Side-chain swaps in a minibinder against an Exiguobacterium GCN5-related N-acetyltransferase

A helix-borne tyrosine marks this site on the GCN5-related N-acetyltransferase from Exiguobacterium. Together with nearby leucines and the aromatic residues of adjoining strands, it forms a hydrophobic surface bordered by acidic side chains. Every structure and binding outcome described here is computed, not measured.

Target sequence: MTIHFDRMTESEIANYVTWLIDDYAKDVARNYQLPMVLAQEESTQLIRDLFPDNQPGEGQTIVHVMNGNTRVGILWYVFQAESNRIFIYHILIEEMYRGQGYATAVFEKLERVASEELGATSIGLSVFGTNPDAQRLYKRLGYQEASIAMNKQL

Starting binder sequence: MKRLPTLDEIEAELLPHYTEKQQAAIRRAFRVLRRWARRNRGGKSTRAFKRETIGAIIRRLAKFFSLPELFEFLFRVRAIQR

The 82-residue binder meets the target through helices 3 and 4 and the loop between them. Each trial makes one swap in the baseline, the best design up to that point.

(1) Leu67Asp is predicted to be deleterious. In the baseline, binder Leu67 on helix 4 rests among target Tyr24, Leu46, Trp76 and Tyr89. With aspartate, the binder cannot be placed reliably, probably because burying a charge among these side chains is costly. Leucine stays.

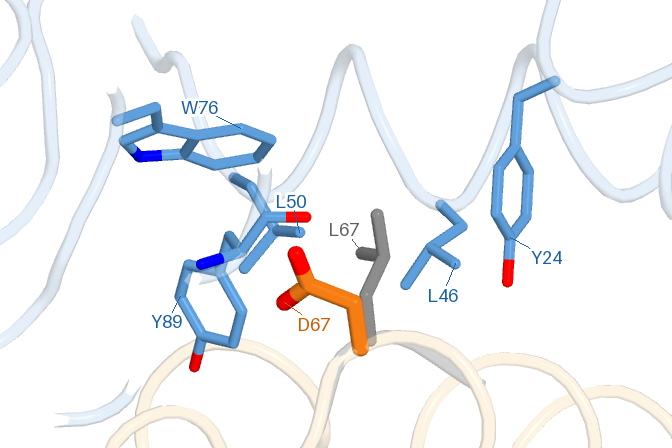
Leu67Asp laid onto the baseline pose, with the old side chain in gray, the new one in orange, and target Tyr24, Leu46, Trp76 and Tyr89 in blue. Here and below, any dashes link polar atoms that lie close in one sampled model; the discussion ignores those that don't recur across predictions.

(2) Leu67Met is predicted to be neutral. Methionine keeps leucine's partners, reaches target Ile47 and Leu50, and forms a backbone hydrogen bond to Tyr24. A flexible hydrophobic chain appears to fit, but the added contacts bring no advantage and the swap is not kept.

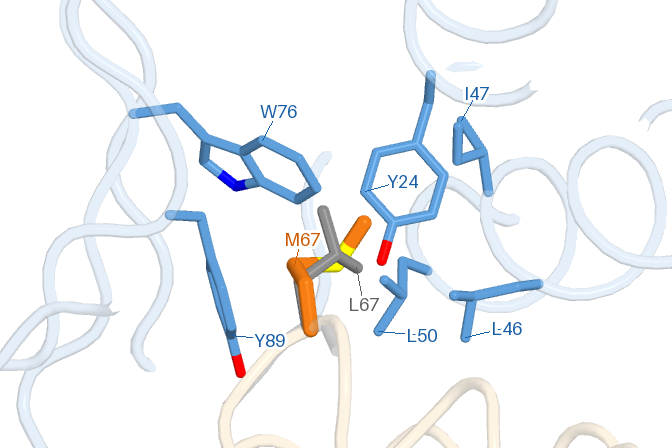
Leu67Met with target Tyr24, Leu46, Ile47, Leu50, Trp76 and Tyr89.

(3) Leu67Val underperforms in silico, and leucine again stays. No dependable binding arrangement emerges. Since methionine is tolerated, hydrophobicity alone seems insufficient: valine may be too short to reach the target's aromatic rings, and its beta-branching suits a helix less well.

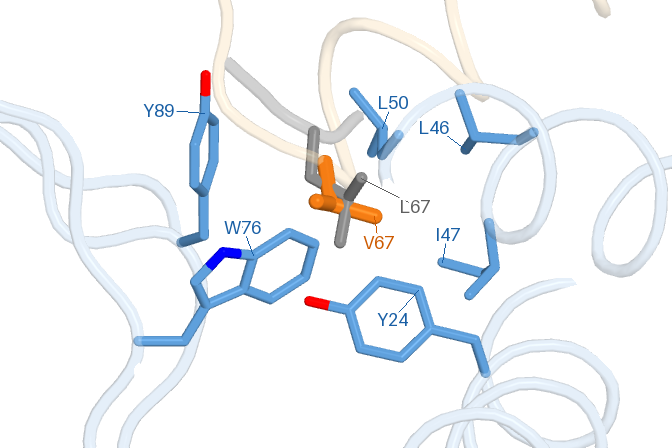
Leu67Val amid target Tyr24, Leu46, Trp76 and Tyr89.

(4) Pro68Asn outperforms the baseline in silico by a wide margin and is carried forward. Proline, early in helix 4, lies against target Ser126, whereas asparagine hydrogen-bonds to Tyr24 and rests on Phe128. Binder Leu67 gains a backbone hydrogen bond to target Tyr24 but leaves Tyr89. Binder Phe64 loses contact with target Glu82, and Phe65 its backbone bond to Tyr89. The side-chain hydrogen bond, which proline cannot form, plausibly contributes to the gain.

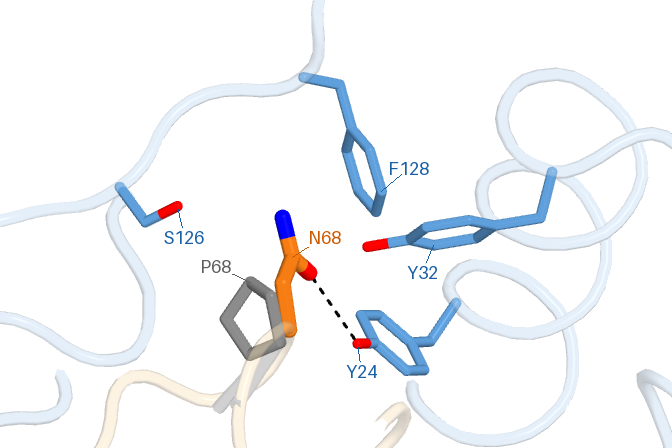
Pro68Asn with target Tyr24, Tyr32, Ser126 and Phe128.

(5) Phe65Val is predicted to be strongly deleterious and is dropped. This loop phenylalanine only grazes target Phe87 and Tyr89, yet the valine variant yields no trustworthy complex. Such light contacts do not explain the loss; the ring may instead support the turn between the two binding helices.

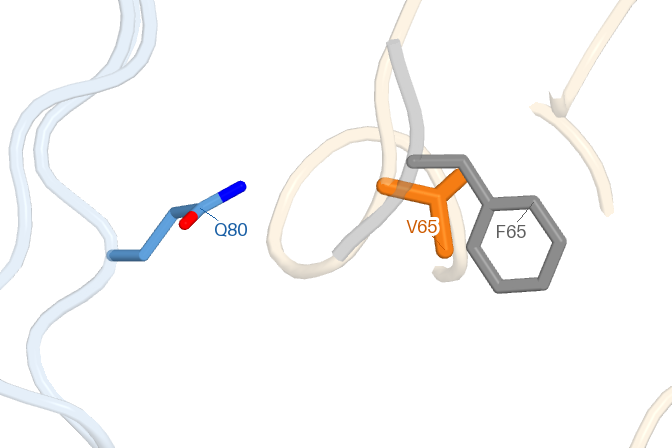
Phe65Val near target Gln80.

(6) Phe75His is predicted to be beneficial and joins the baseline. Phenylalanine on helix 4 touches target Leu34 and Leu38. Histidine keeps Leu34 and exchanges Leu38 for packing and a hydrogen bond with Glu42, suggesting that a polar ring better suits this acidic edge. Elsewhere, binder Arg78 gains a salt bridge to target Glu41, while target Tyr89 gains packing from Ala62 and a backbone bond from Phe65.

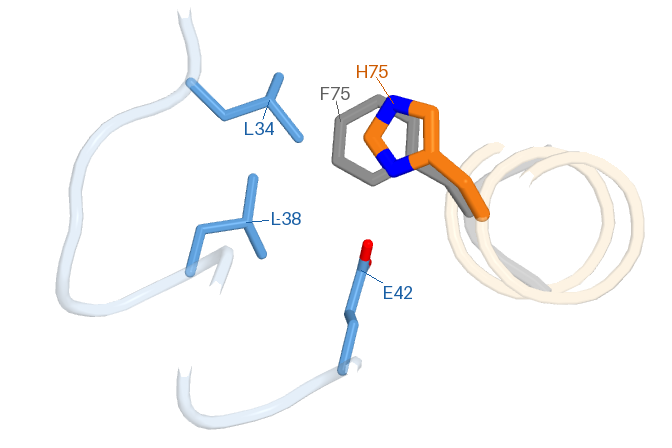
Phe75His with target Leu34, Leu38 and Glu42.

(7) For Phe64Tyr, the predicted effect is neutral, so phenylalanine remains. At the end of helix 3, it leans on target Gln80. Tyrosine only skims Gln80 and Phe87, and binder Ala62 loses its packing on target Tyr89. The added hydroxyl apparently finds no useful partner.

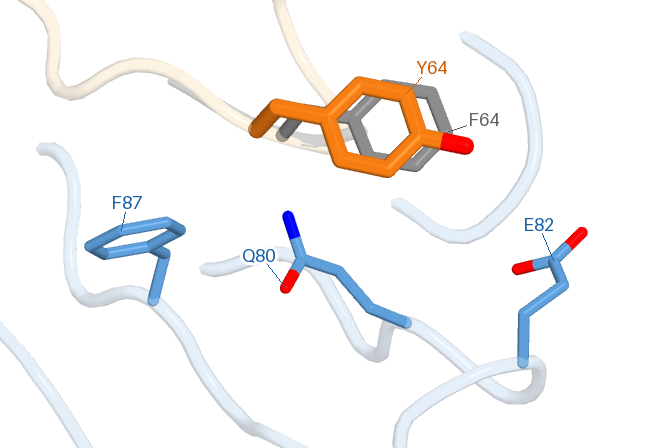
Phe64Tyr beside target Gln80, Glu82 and Phe87.

(8) Leu74Phe underperforms in silico and is not kept. Leucine on helix 4 fits against target Glu42, Gln45 and Leu46, but phenylalanine misses Leu46. Binder Arg51 gains contact with target Gln45, while Arg78 loses its hydrogen bond there and Ala62 its packing on Tyr89. The rigid ring may be too bulky to settle against the target helix.

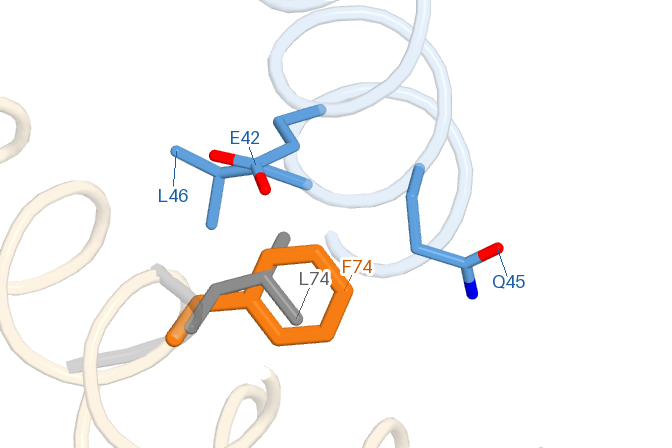
Leu74Phe with target Glu42, Gln45 and Leu46.

(9) Arg51Gln is neutral in silico, and the baseline stands. Arginine on helix 3 merely brushes target Gln45, and glutamine makes no lasting contact, so the positive charge seems to contribute little.

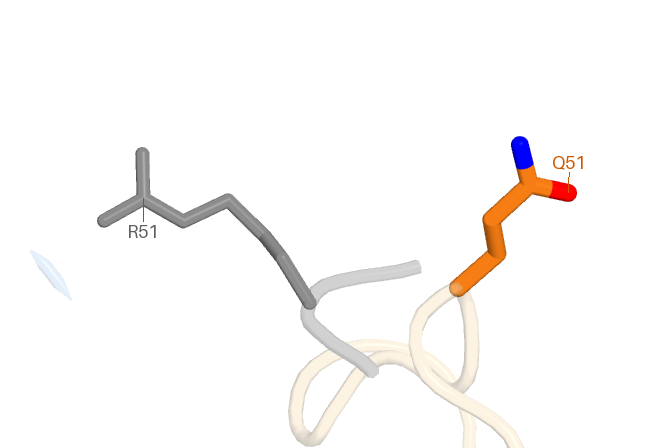
Arg51Gln, with the old binder laid onto the new pose and no target residue close enough to draw.

(10) Leu33Gly outperforms the baseline in silico and is carried forward. Neither residue at this helix 2 position has a steady target contact. Packing is lost between binder Ala62 and target Tyr89, Lys63 and Glu58, and Asn68 and Ser126. The contacts do not explain the improvement, though a shift within the binder's own fold is possible.

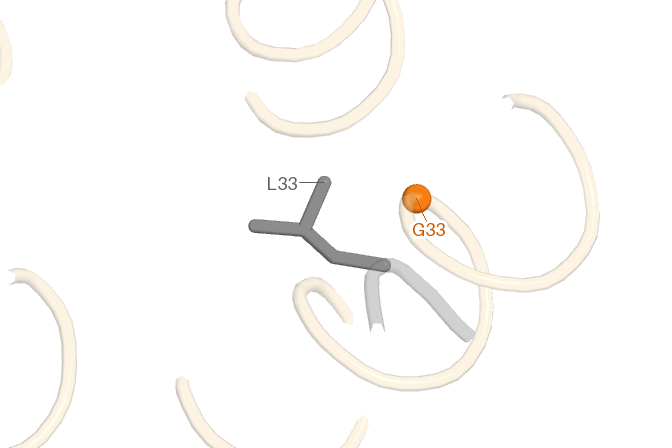
Leu33Gly, with no target residue near enough to show.

(11) Leu70Arg underperforms severely in silico and is discarded. Leucine on helix 4 covers target Leu46, Leu50 and Tyr89. Arginine keeps Leu50 and Tyr89 and hydrogen-bonds to the tyrosine, but gives up Leu46. Binder Ile58 also leaves target Leu46 and Leu50, and Arg28 loses its salt bridge to Glu82. New hydrogen bonds, from the binder's Lys63 backbone to target Gln80 and from Ser66 to Ser126, do not compensate. The charge probably disrupts the hydrophobic center of the interface.

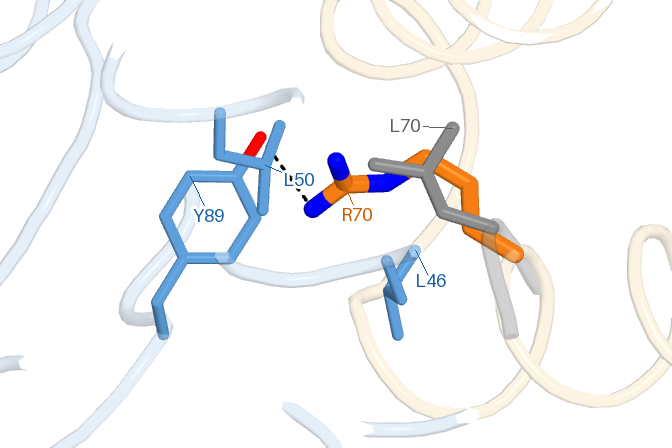
Leu70Arg with target Leu46, Leu50 and Tyr89.

(12) Arg51Gln, repeated on the baseline that now carries Gly33, is again predicted to be neutral. Both side chains make only glancing contact with target Gln45, consistent with a peripheral position. Arginine is retained.

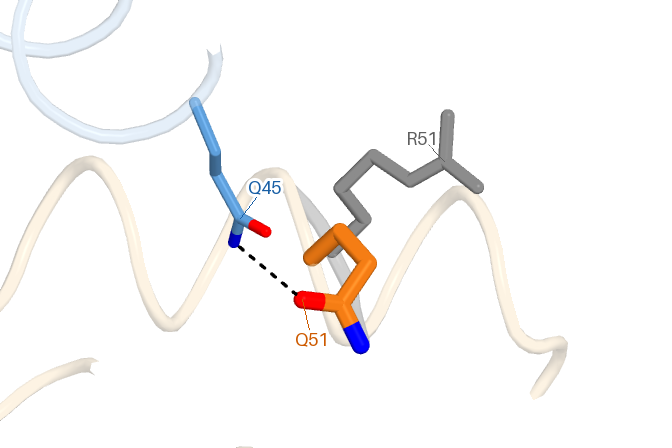
Arg51Gln near target Gln45.

(13) Phe71Pro is predicted to be highly deleterious, so phenylalanine stays. Its ring spans target Tyr24, Val28, Tyr32, Leu34, Glu42 and Leu46, whereas the proline variant's placement is uncertain. Proline removes this broad nonpolar surface and probably distorts helix 4; the trial cannot separate the two effects.

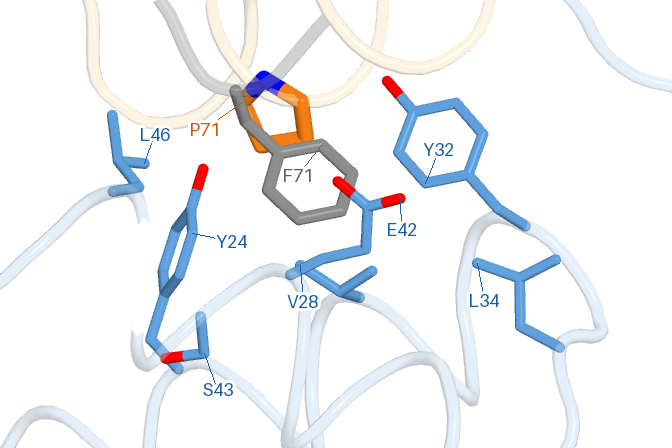
Phe71Pro among target Tyr24, Val28, Tyr32, Leu34, Glu42 and Leu46.

(14) Arg41Gly performs on a par with the baseline in silico and is not adopted. Neither residue in this binder loop steadily engages the target, which may be why the side chain is dispensable.

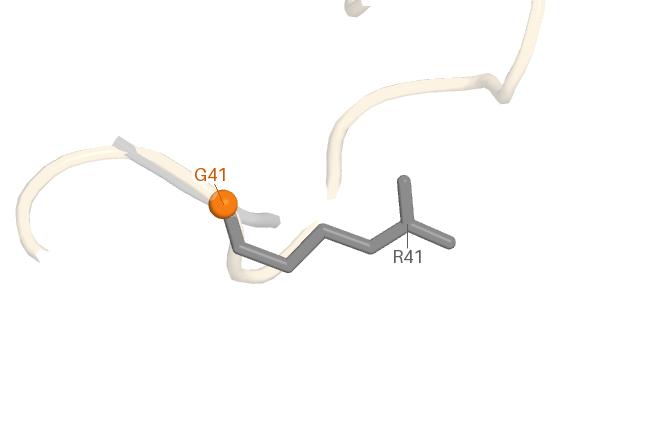
Arg41Gly, with no target residue within drawing distance.

(15) The prediction for Thr53Ala is neutral, and threonine stays. Although the position lies on helix 3, neither side chain holds a contact with the target, and alanine is generally well accommodated in helices.

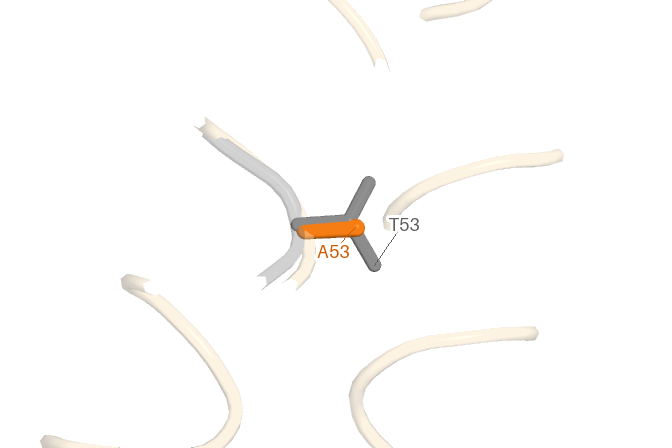
Thr53Ala, with no target residue close enough to appear.

(16) Ile58Leu roughly matches the baseline in silico and is not carried forward. Isoleucine on helix 3 contacts target Leu46 and Leu50. Leucine keeps only Leu46, which binder Leu70 now leaves. This position appears to tolerate some repacking by a hydrophobic side chain of the same size.

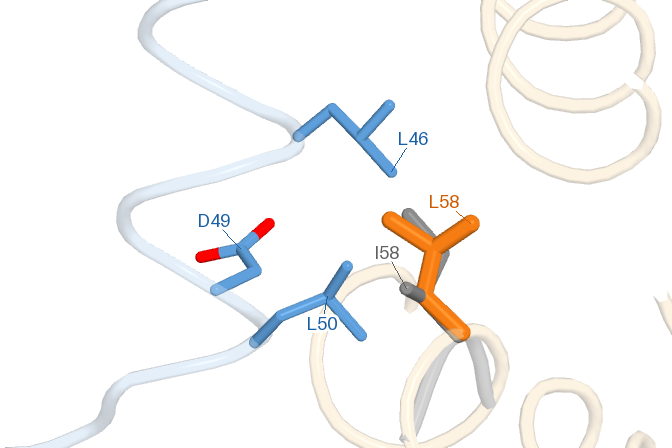
Ile58Leu with target Leu46, Asp49 and Leu50.

(17) Lys63Asp is predicted to be neutral, leaving lysine in place. Lysine on helix 3 forms a salt bridge with target Glu58, while aspartate hardly reaches Glu58 or Gln80. Tolerance of a charge reversal suggests that this bridge adds little, perhaps because water competes for it.

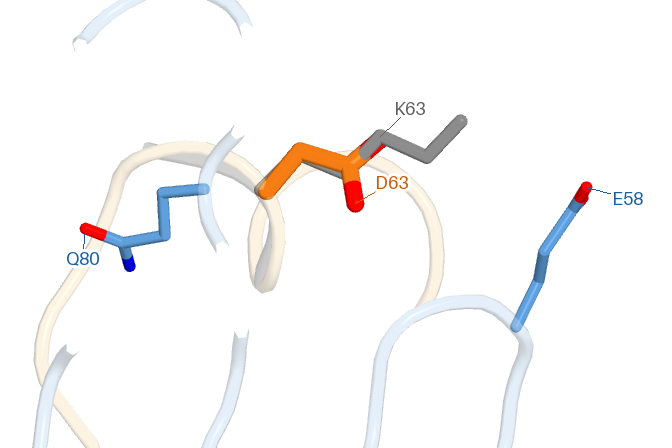
Lys63Asp beside target Glu58 and Gln80.

(18) Phe64Asn makes no appreciable difference in silico and is not kept. In this baseline, phenylalanine rests on target Glu82. Asparagine has only faint contact with Gln80, Glu82 and Arg85, and binder Phe71 loses target Tyr32. Together with the tyrosine result, this suggests that position 64 needs no aromatic ring.

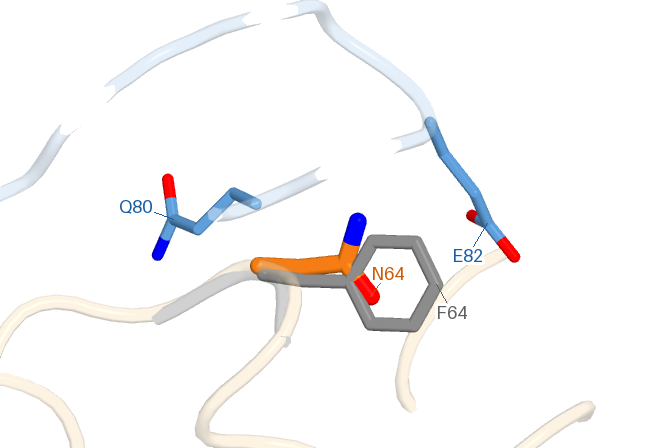
Phe64Asn near target Gln80 and Glu82.

The best design of the series carries Pro68Asn, Phe75His and Leu33Gly. It far outperforms the starting binder in silico, and its interface is predicted with confidence.

Final binder sequence: MKRLPTLDEIEAELLPHYTEKQQAAIRRAFRVGRRWARRNRGGKSTRAFKRETIGAIIRRLAKFFSLNELFEFLHRVRAIQR

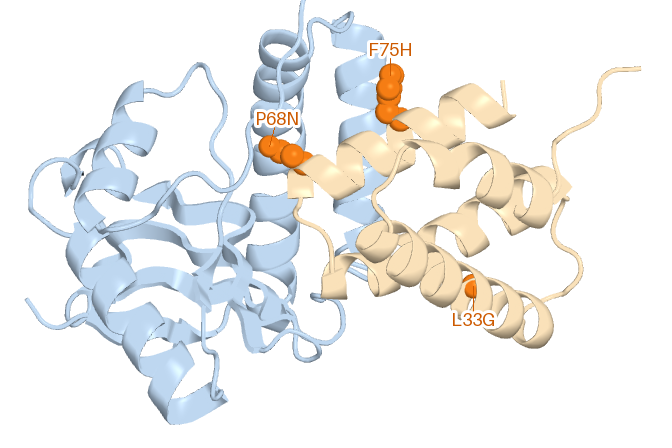
The final complex, with the target in pale blue, the binder in pale orange, and side chains that differ from the start as orange spheres.

The predictions favor a binder that lays a hydrophobic helix face across target Tyr24, Leu46, Leu50, Trp76 and Tyr89. Binder position 67 calls for a nonpolar side chain with the reach of leucine or methionine. Leucine is preferred at 70 and 74 and phenylalanine at 71, each over the single alternative tried, with isoleucine or leucine alongside at 58. Phe65 in the connecting loop also appears important, despite its light side-chain contact.

Around this center, the predictions favor polar side chains with hydrogen-bond partners: binder Asn68 for target Tyr24, and His75 for Glu42. Binder Arg78 pairs with target Glu41 and Glu42, and Arg28 with Glu82, although no swap tests either. Binder positions 41, 51, 53, 63 and 64 tolerate the swaps tried, and glycine is favored at 33 for reasons that remain unclear. The changes to avoid are a charge in the hydrophobic center at 67 or 70, valine at 65 or 67, a bulky ring at 74, and proline at 71.